Client: The site on this cupredoxin domain-containing protein is made of loops, where nonpolar side chains lie among hydroxyls, amides and charges. How does a minibinder cover such a mixed surface without stranding polar groups away from water?

Target sequence: MRTLTHGTATLLLALAVLAGSAAPSHAETVVVEQAGKKFSTPELTIRKGDTVTFANKDPITHNVYSQSSGNAFDVKTQKPGESSDVTFSAPGDVDVQCAIHPGMKLRIHVGN

Starting binder: QFSFGDEFSEEEFAELTDFLIRRLADASRSRLFRRYQRFAERNDDADDREIYRALSRLVRDDLADDAAQ

Computed backbone of the complex, before any changes:
């Protein structure tokens, strides 16, 4: 007596779900240079928690400071070739200047 | 300490600018800071030697005024 077996091949579709969507959630660092007695941009947009590196590329001393509420800072004297890091922790508009060269101005928009 | 020499020195320039920058905490009440800002606004193309001379004079006068108080 022959036994009849109907084998249904169940195709197991292995759906490899890539669970690792890259989360762009870590803080960013943006470089702003001082050269020719100017910041490398007159305006910058960042998010809270981002860091700006202010790099003095001039052969002269600079300063970088702000008195904008919630984001006041002063990197002090910045000699030729020095860099200074500032982390912006509060949303808002930040007016950045050099105390030595008051015509050097940068506006930073800090978003959420 | 300041020597107030006539010849430009990067080291003294850094010291003079540091003295100015220390006034940022109370900039609205600092005669030195306001006088320097006025100079710098009127002389936006000044080179380091011109800035050094102006800042040296303003710092010297500010220290002399304080000593006379």
């Amino acid at each position: 007596m022959r036994t009849l077996t109907h084998g249904t091949a169940t195709l197991l579709l292995a759906l490899a779900v890539l669970a690792g969507s890259a989360a762009p959630s870590h803080a960013e660092t943006v470089v702003v240079e001082q050269a020719g007695k100017k910041f490398s941009t007159p305006e910058l947009t960042i998010r809270k928690g981002d860091t700006v590196t202010f790099a003095n590329k001039d052969p002269i001393t600079h300063n970088v400071y702000s008195q904008s509420s919630g984001n006041a800072f002063d990197v002090k004297t910045q000699k030729p070739g020095e860099s200074s890091d500032v982390t912006f922790s509060a949303p808002g508009d930040v007016d950045v200047q050099c105390a030595i060269h008051p015509g050097m101005k940068l506006r930073i928009h800090v978003g959420n | 300490q300041f020597s107030f020499g006539d010849e430009f020195s990067e080291e003294e320039f850094a010291e003079l600018t540091d003295f100015l920058i220390r006034r940022l905490a109370d900039a609205s009440r600092s005669r030195l800071f306001r006088r320097y800002q006025r100079f710098a606004e009127r002389n936006d193309d000044a080179d380091d030697r011109e800035i050094y001379r102006a800042l040296s004079r303003l710092v010297r006068d500010d220290l002399a005024d304080d000593a006379a108080q």

Consultant: Every structure and outcome here is a computer prediction, unconfirmed by experiment. At the start, three binder helices meet the site. On helix 1, Glu10 hydrogen-bonds to target Thr61, while Phe13, Thr17, Ile21 and Leu24 lie against the loops. On helix 2, Tyr36 hydrogen-bonds to the backbone of target Ile100, and Gln37 and Ala40 meet target Pro102. On helix 3, Asp48 touches target Ile60.

Client: What happens in the first trial, T17V on helix 1?

Consultant: It comes out ahead in the prediction and becomes the baseline, the design on which the next replacement is made and judged. Threonine touches only target Ile100, whereas valine also meets Asn63, Lys76 and Thr77. Binder Phe13 and Ala14 gain contact with target Thr77, and binder Asp18 with target Lys76. Exchanging a hydroxyl for a methyl probably makes this position easier to bury.

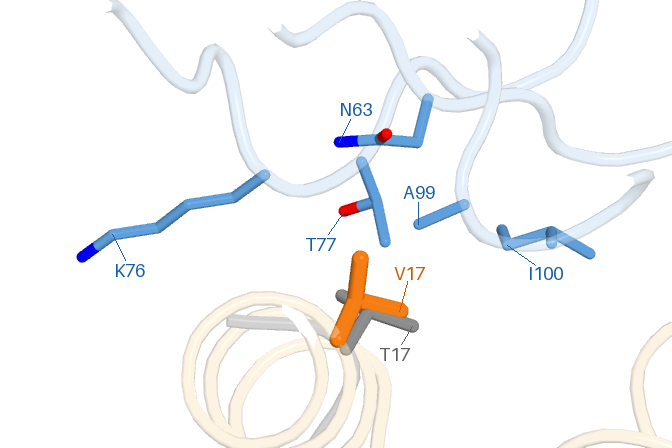
T17V with the old binder laid onto the new pose, the old side chain gray, the new one orange, and target Asn63, Lys76, Thr77, Ala99 and Ile100 blue. The close-ups each come from a single predicted structure, whose polar contacts are dashed; the description keeps to bonds found in a majority of the models.

Client: And Y36E, on helix 2?

Consultant: That falls behind, so tyrosine stays. Glutamate touches target Pro102 but gives up both the packing and the backbone hydrogen bond at target Ile100. Binder Leu24 also loses target Gln67, and binder Asp48 loses target Ile60. A shorter, charged side chain seems a poor match for this nonpolar patch.

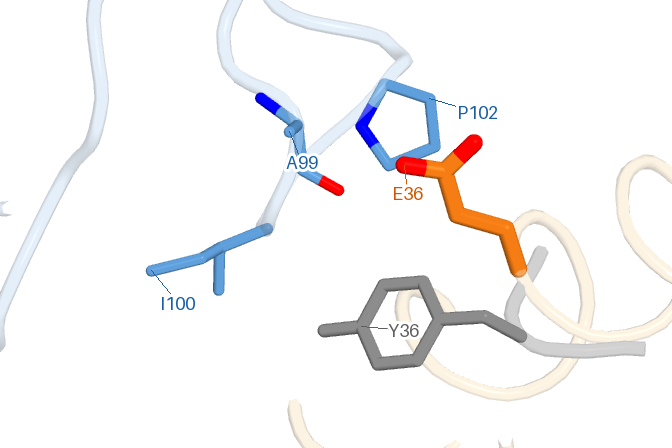
Y36E beside target Ala99, Ile100 and Pro102.

Client: How does F13Q fare on helix 1?

Consultant: The prediction puts it far behind. Binder Phe13 rests against target Thr61 and Thr77, and with glutamine the binder cannot be placed reliably. A flexible amide probably cannot replace the ring's broad nonpolar face.

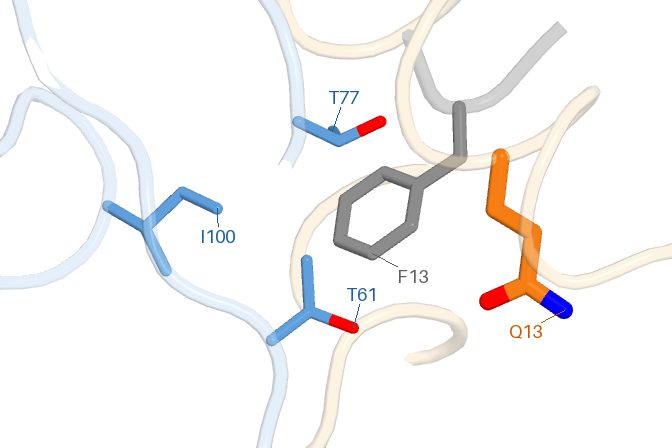
F13Q laid onto the earlier pose, with target Thr61, Thr77 and Ile100.

Client: What about F13M at the same position?

Consultant: It also comes out far behind, and Phe13 remains. No dependable binding arrangement emerges. Methionine is nonpolar, so greasiness alone appears insufficient against the two target threonines; the ring's shape or rigidity may matter.

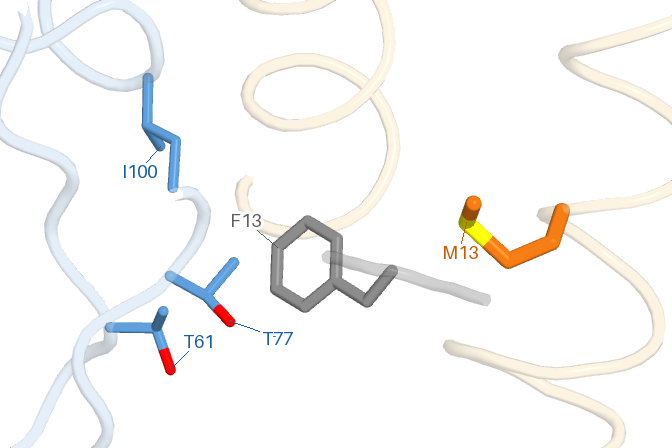
F13M overlaid on the earlier pose near target Thr61, Thr77 and Ile100.

Client: What does F33L do on helix 2?

Consultant: It lands far behind and is dropped. Binder Phe33 only grazes target Tyr65, yet leucine leaves the binder's placement uncertain. That faint contact does not explain so large a loss.

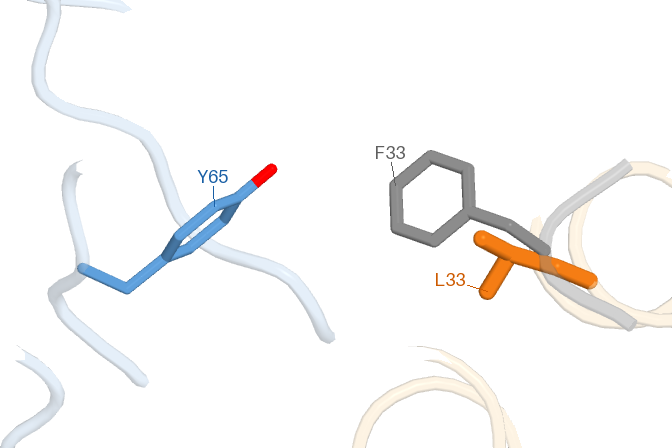
F33L laid onto the earlier pose beside target Tyr65.

Client: And L24I, on helix 1?

Consultant: It comes out about level, so the baseline keeps leucine. Packing against target Gln67 gives way to light contact with Tyr65 and Gln67, while binder Tyr36 gains target Pro102. These small changes may offset each other.

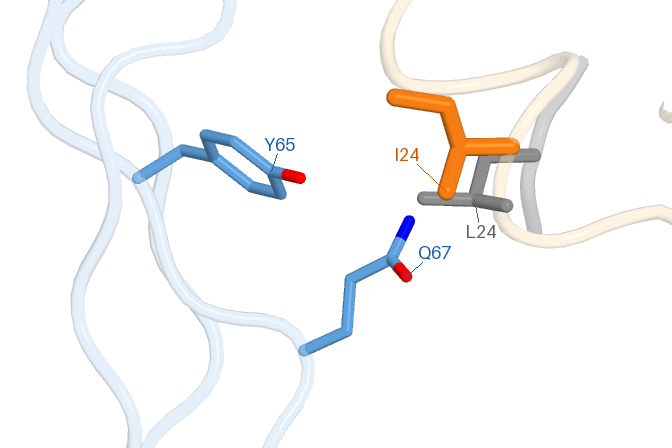
L24I near target Tyr65 and Gln67.

Client: Returning to helix 2, what about F33R?

Consultant: This replacement comes out ahead and joins the baseline. Arginine gives up the ring's glancing touch on target Tyr65 and finds no lasting partner there. Elsewhere, binder Asp18 gains a salt bridge to target Lys76, while binder Glu10, Phe13 and Ala14 lose packing against target Lys79, Thr77 and Lys76, respectively. The benefit may be indirect, through that bridge, but the contacts leave it unclear why arginine and leucine differ so much.

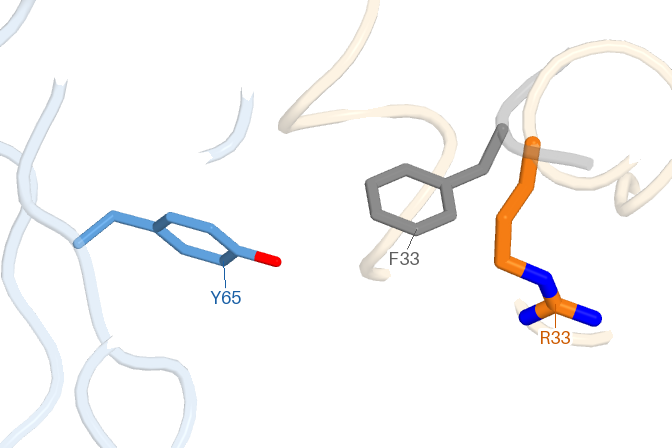
F33R with target Tyr65.

Client: How does I51F do on helix 3?

Consultant: It trails far behind in the prediction, so isoleucine stays. Binder Ile51 sits against target Ile100, and the phenylalanine variant has no trustworthy pose. The larger ring may crowd that space.

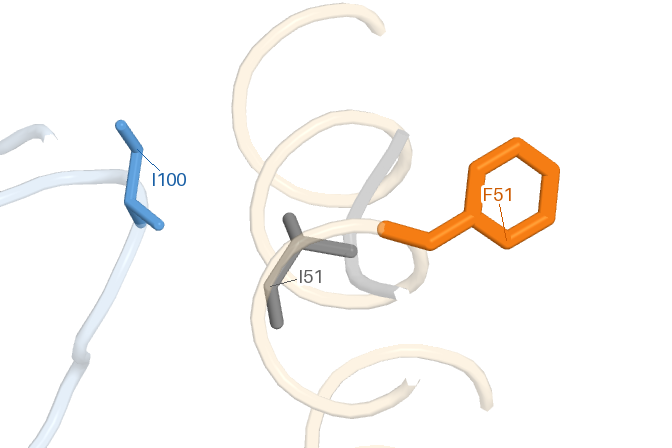
I51F overlaid on the earlier pose beside target Ile100.

Client: What follows from I21M, on helix 1?

Consultant: The variant comes out far behind and is set aside. Methionine meets target Tyr65 and Ala99 just as isoleucine does, but the binder shifts. The hydrogen bond from binder Tyr36 moves from the backbone of target Ile100 to that of Ala99. Binder Val17 loses target Asn63, and binder Leu20 loses target Ala99. Isoleucine's compact branching probably helps seat the helix so that these other contacts line up.

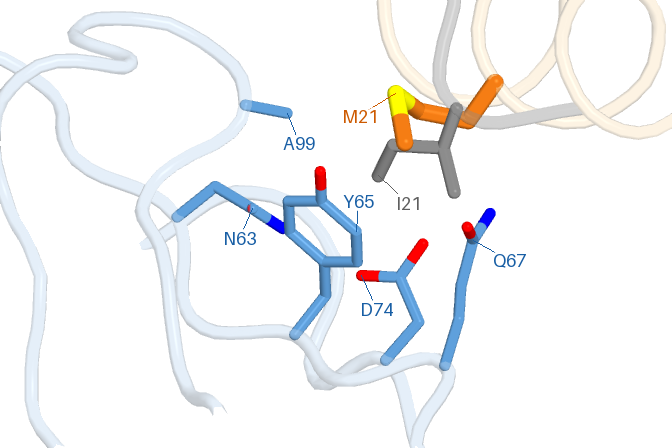
I21M among target Asn63, Tyr65, Gln67, Asp74 and Ala99.

Client: What does L24I do now that the baseline carries Arg33?

Consultant: Here it comes out ahead and is kept. Leucine in this baseline lies against target Tyr65; isoleucine just brushes Tyr65 and Gln67, and binder Gln37 loses target Pro102. Those contacts do not account for the gain, but a replacement's effect can evidently depend on the rest of the binder.

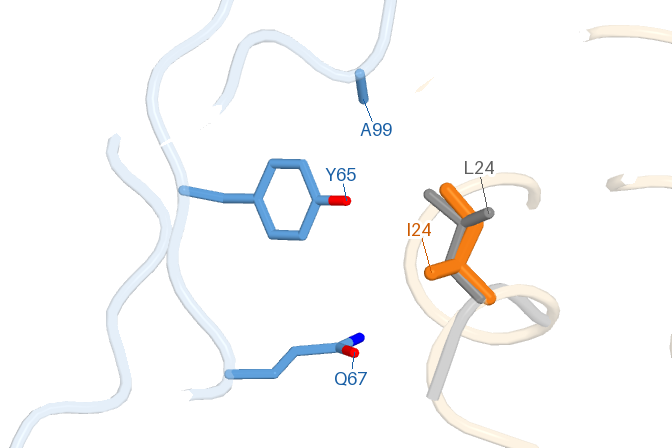
L24I beside target Tyr65, Gln67 and Ala99.

Client: And E12F, on helix 1?

Consultant: The prediction places it behind, so glutamate stays. Neither side chain holds a contact with the target, although binder Glu10 gains packing against target Lys79. The interface offers no clear reason; perhaps a water-facing position suits a charge better than a ring.

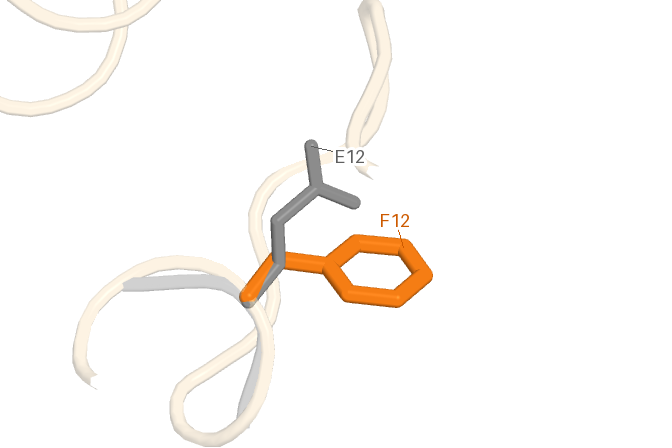
E12F, with no target residue close enough to be drawn.

Client: How does Y36M fare on helix 2?

Consultant: It falls far behind, and tyrosine is retained. Binder Tyr36 covers target Ile100 and Pro102 and hydrogen-bonds to the Ile100 backbone, whereas methionine merely skims target Ala99. The bridge from binder Asp18 to target Lys76 also disappears. Together with Y36E, this suggests that the position needs both a packing surface and a hydrogen-bonding tip.

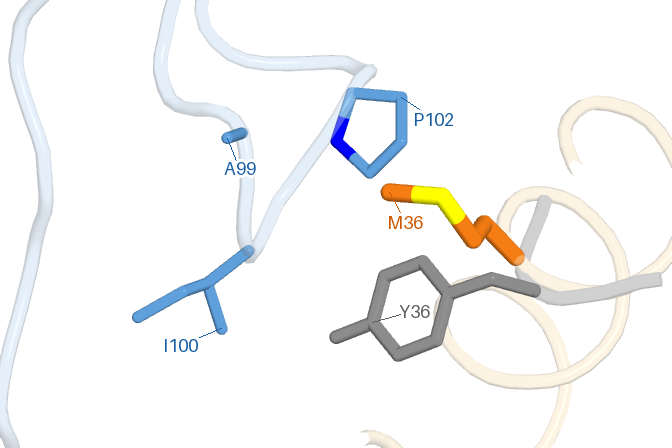
Y36M near target Ala99, Ile100 and Pro102.

Client: What about I51V, on helix 3?

Consultant: It finishes roughly even, and the baseline keeps isoleucine. Valine still rests on target Ile100. It is one carbon smaller but similarly branched and nonpolar, which appears sufficient.

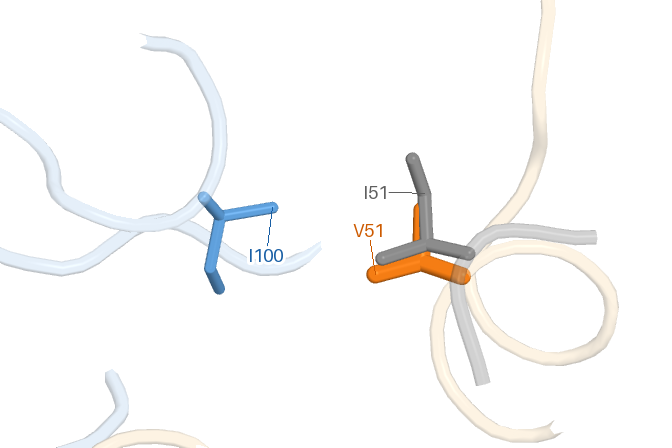
I51V beside target Ile100.

Client: And I51T there?

Consultant: That one comes out far behind and is discarded. The binder has no reliable placement, so new contacts cannot be read. Threonine has nearly valine's shape, which points to its hydroxyl as the likely problem beside target Ile100: burying one costs hydrogen bonds to water.

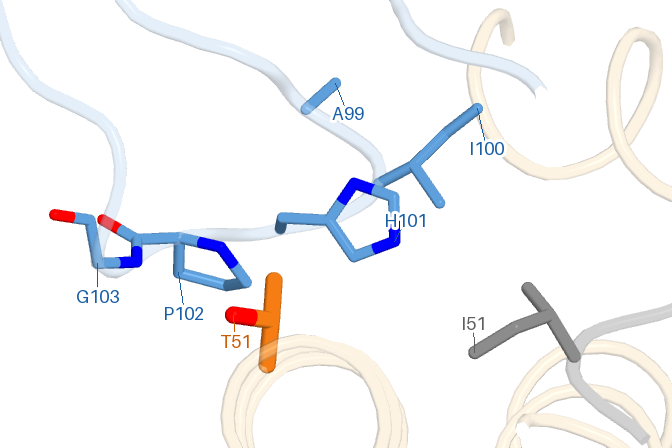
I51T laid onto the earlier pose, with target Ala99, Ile100, His101, Pro102 and Gly103.

Client: What does A25L do on helix 1?

Consultant: It ends up behind, so alanine stays. Leucine turns a faint touch on target Gln67 into fuller packing, but binder Ile21 loses target Tyr65. The added bulk may buy one contact at the expense of a more useful one.

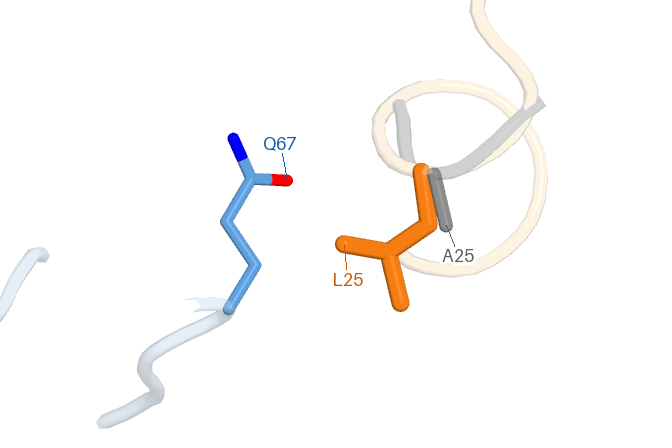
A25L with target Gln67.

Client: How about A40D, on helix 2?

Consultant: The prediction is about unchanged, and the replacement is not carried forward. Both side chains meet target Pro102. Binder Gln37 regains that proline, while binder Ala14 loses target Thr77. The carboxylate may be tolerated because it can still reach water.

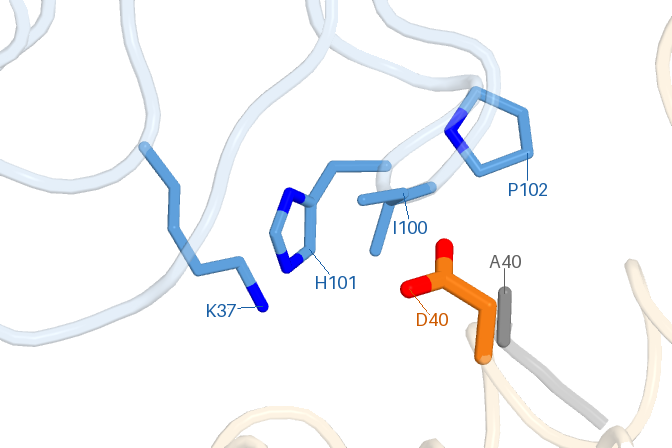
A40D near target Lys37, Ile100, His101 and Pro102.

Client: And D48N, on helix 3?

Consultant: It comes out far behind, so aspartate stays. Binder Asp48 lies against target Ile60 and Thr61 and hydrogen-bonds to both the backbone and side chain of Thr61. Asparagine keeps only the side-chain bond. The binder shifts, and its Glu10 and Asp18 lose their salt bridges to target Lys79 and Lys76. The amide removes the charge and turns an acceptor into a donor, probably undoing an anchor that sets the pose.

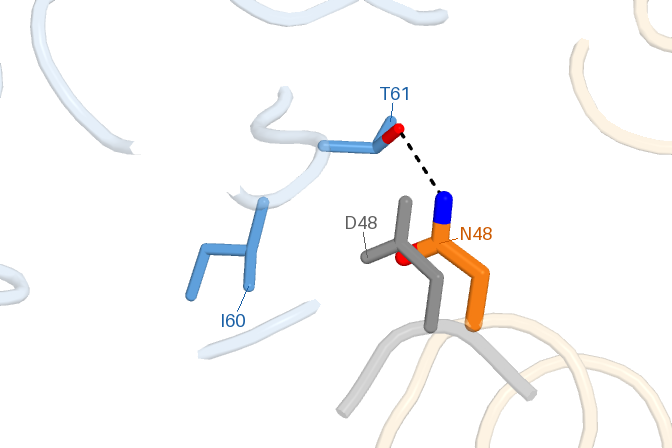
D48N beside target Ile60 and Thr61.

Client: Which design is best overall?

Consultant: The one carrying T17V, F33R and L24I, which comes out far ahead of the start and has a confidently predicted interface.

Final binder: QFSFGDEFSEEEFAELVDFLIRRIADASRSRLRRRYQRFAERNDDADDREIYRALSRLVRDDLADDAAQ

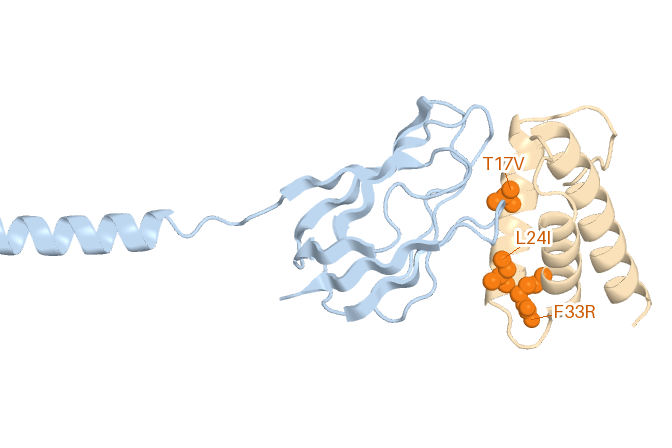
The whole final complex, with the target pale blue, the binder pale orange and the side chains changed by T17V, F33R and L24I as orange spheres.

Client: So what does this target want from a binder?

Consultant: The predictions favor compact, branched, nonpolar side chains around target Tyr65, Ala99 and Ile100: valine at binder position 17, isoleucine at 21, and isoleucine or valine at 51, with Leu20 alongside. They also favor the ring of binder Phe13 against target Thr61, and binder Tyr36 covering target Ile100 and Pro102 while bonding to the backbone.

Around that patch, they favor carboxylates with partners. Binder Asp48 holds target Thr61, and binder Glu10, Asp18 and loop residue Asp44 pair with target Lys79, Lys76 and Lys37, respectively. No trial tests those bridges directly, and Asp18 also sits near the like charge of target Asp74. Binder Arg33 and, in its presence, Ile24 are preferred for less clear reasons, while position 40 accepts alanine or aspartate.

On the binder, the predictions argue against extra bulk at 25 or 51, a hydroxyl at 17 or 51, methionine at 13, 21 or 36, glutamine at 13, glutamate at 36, phenylalanine at 12, leucine at 33, and an amide in place of the carboxylate at 48.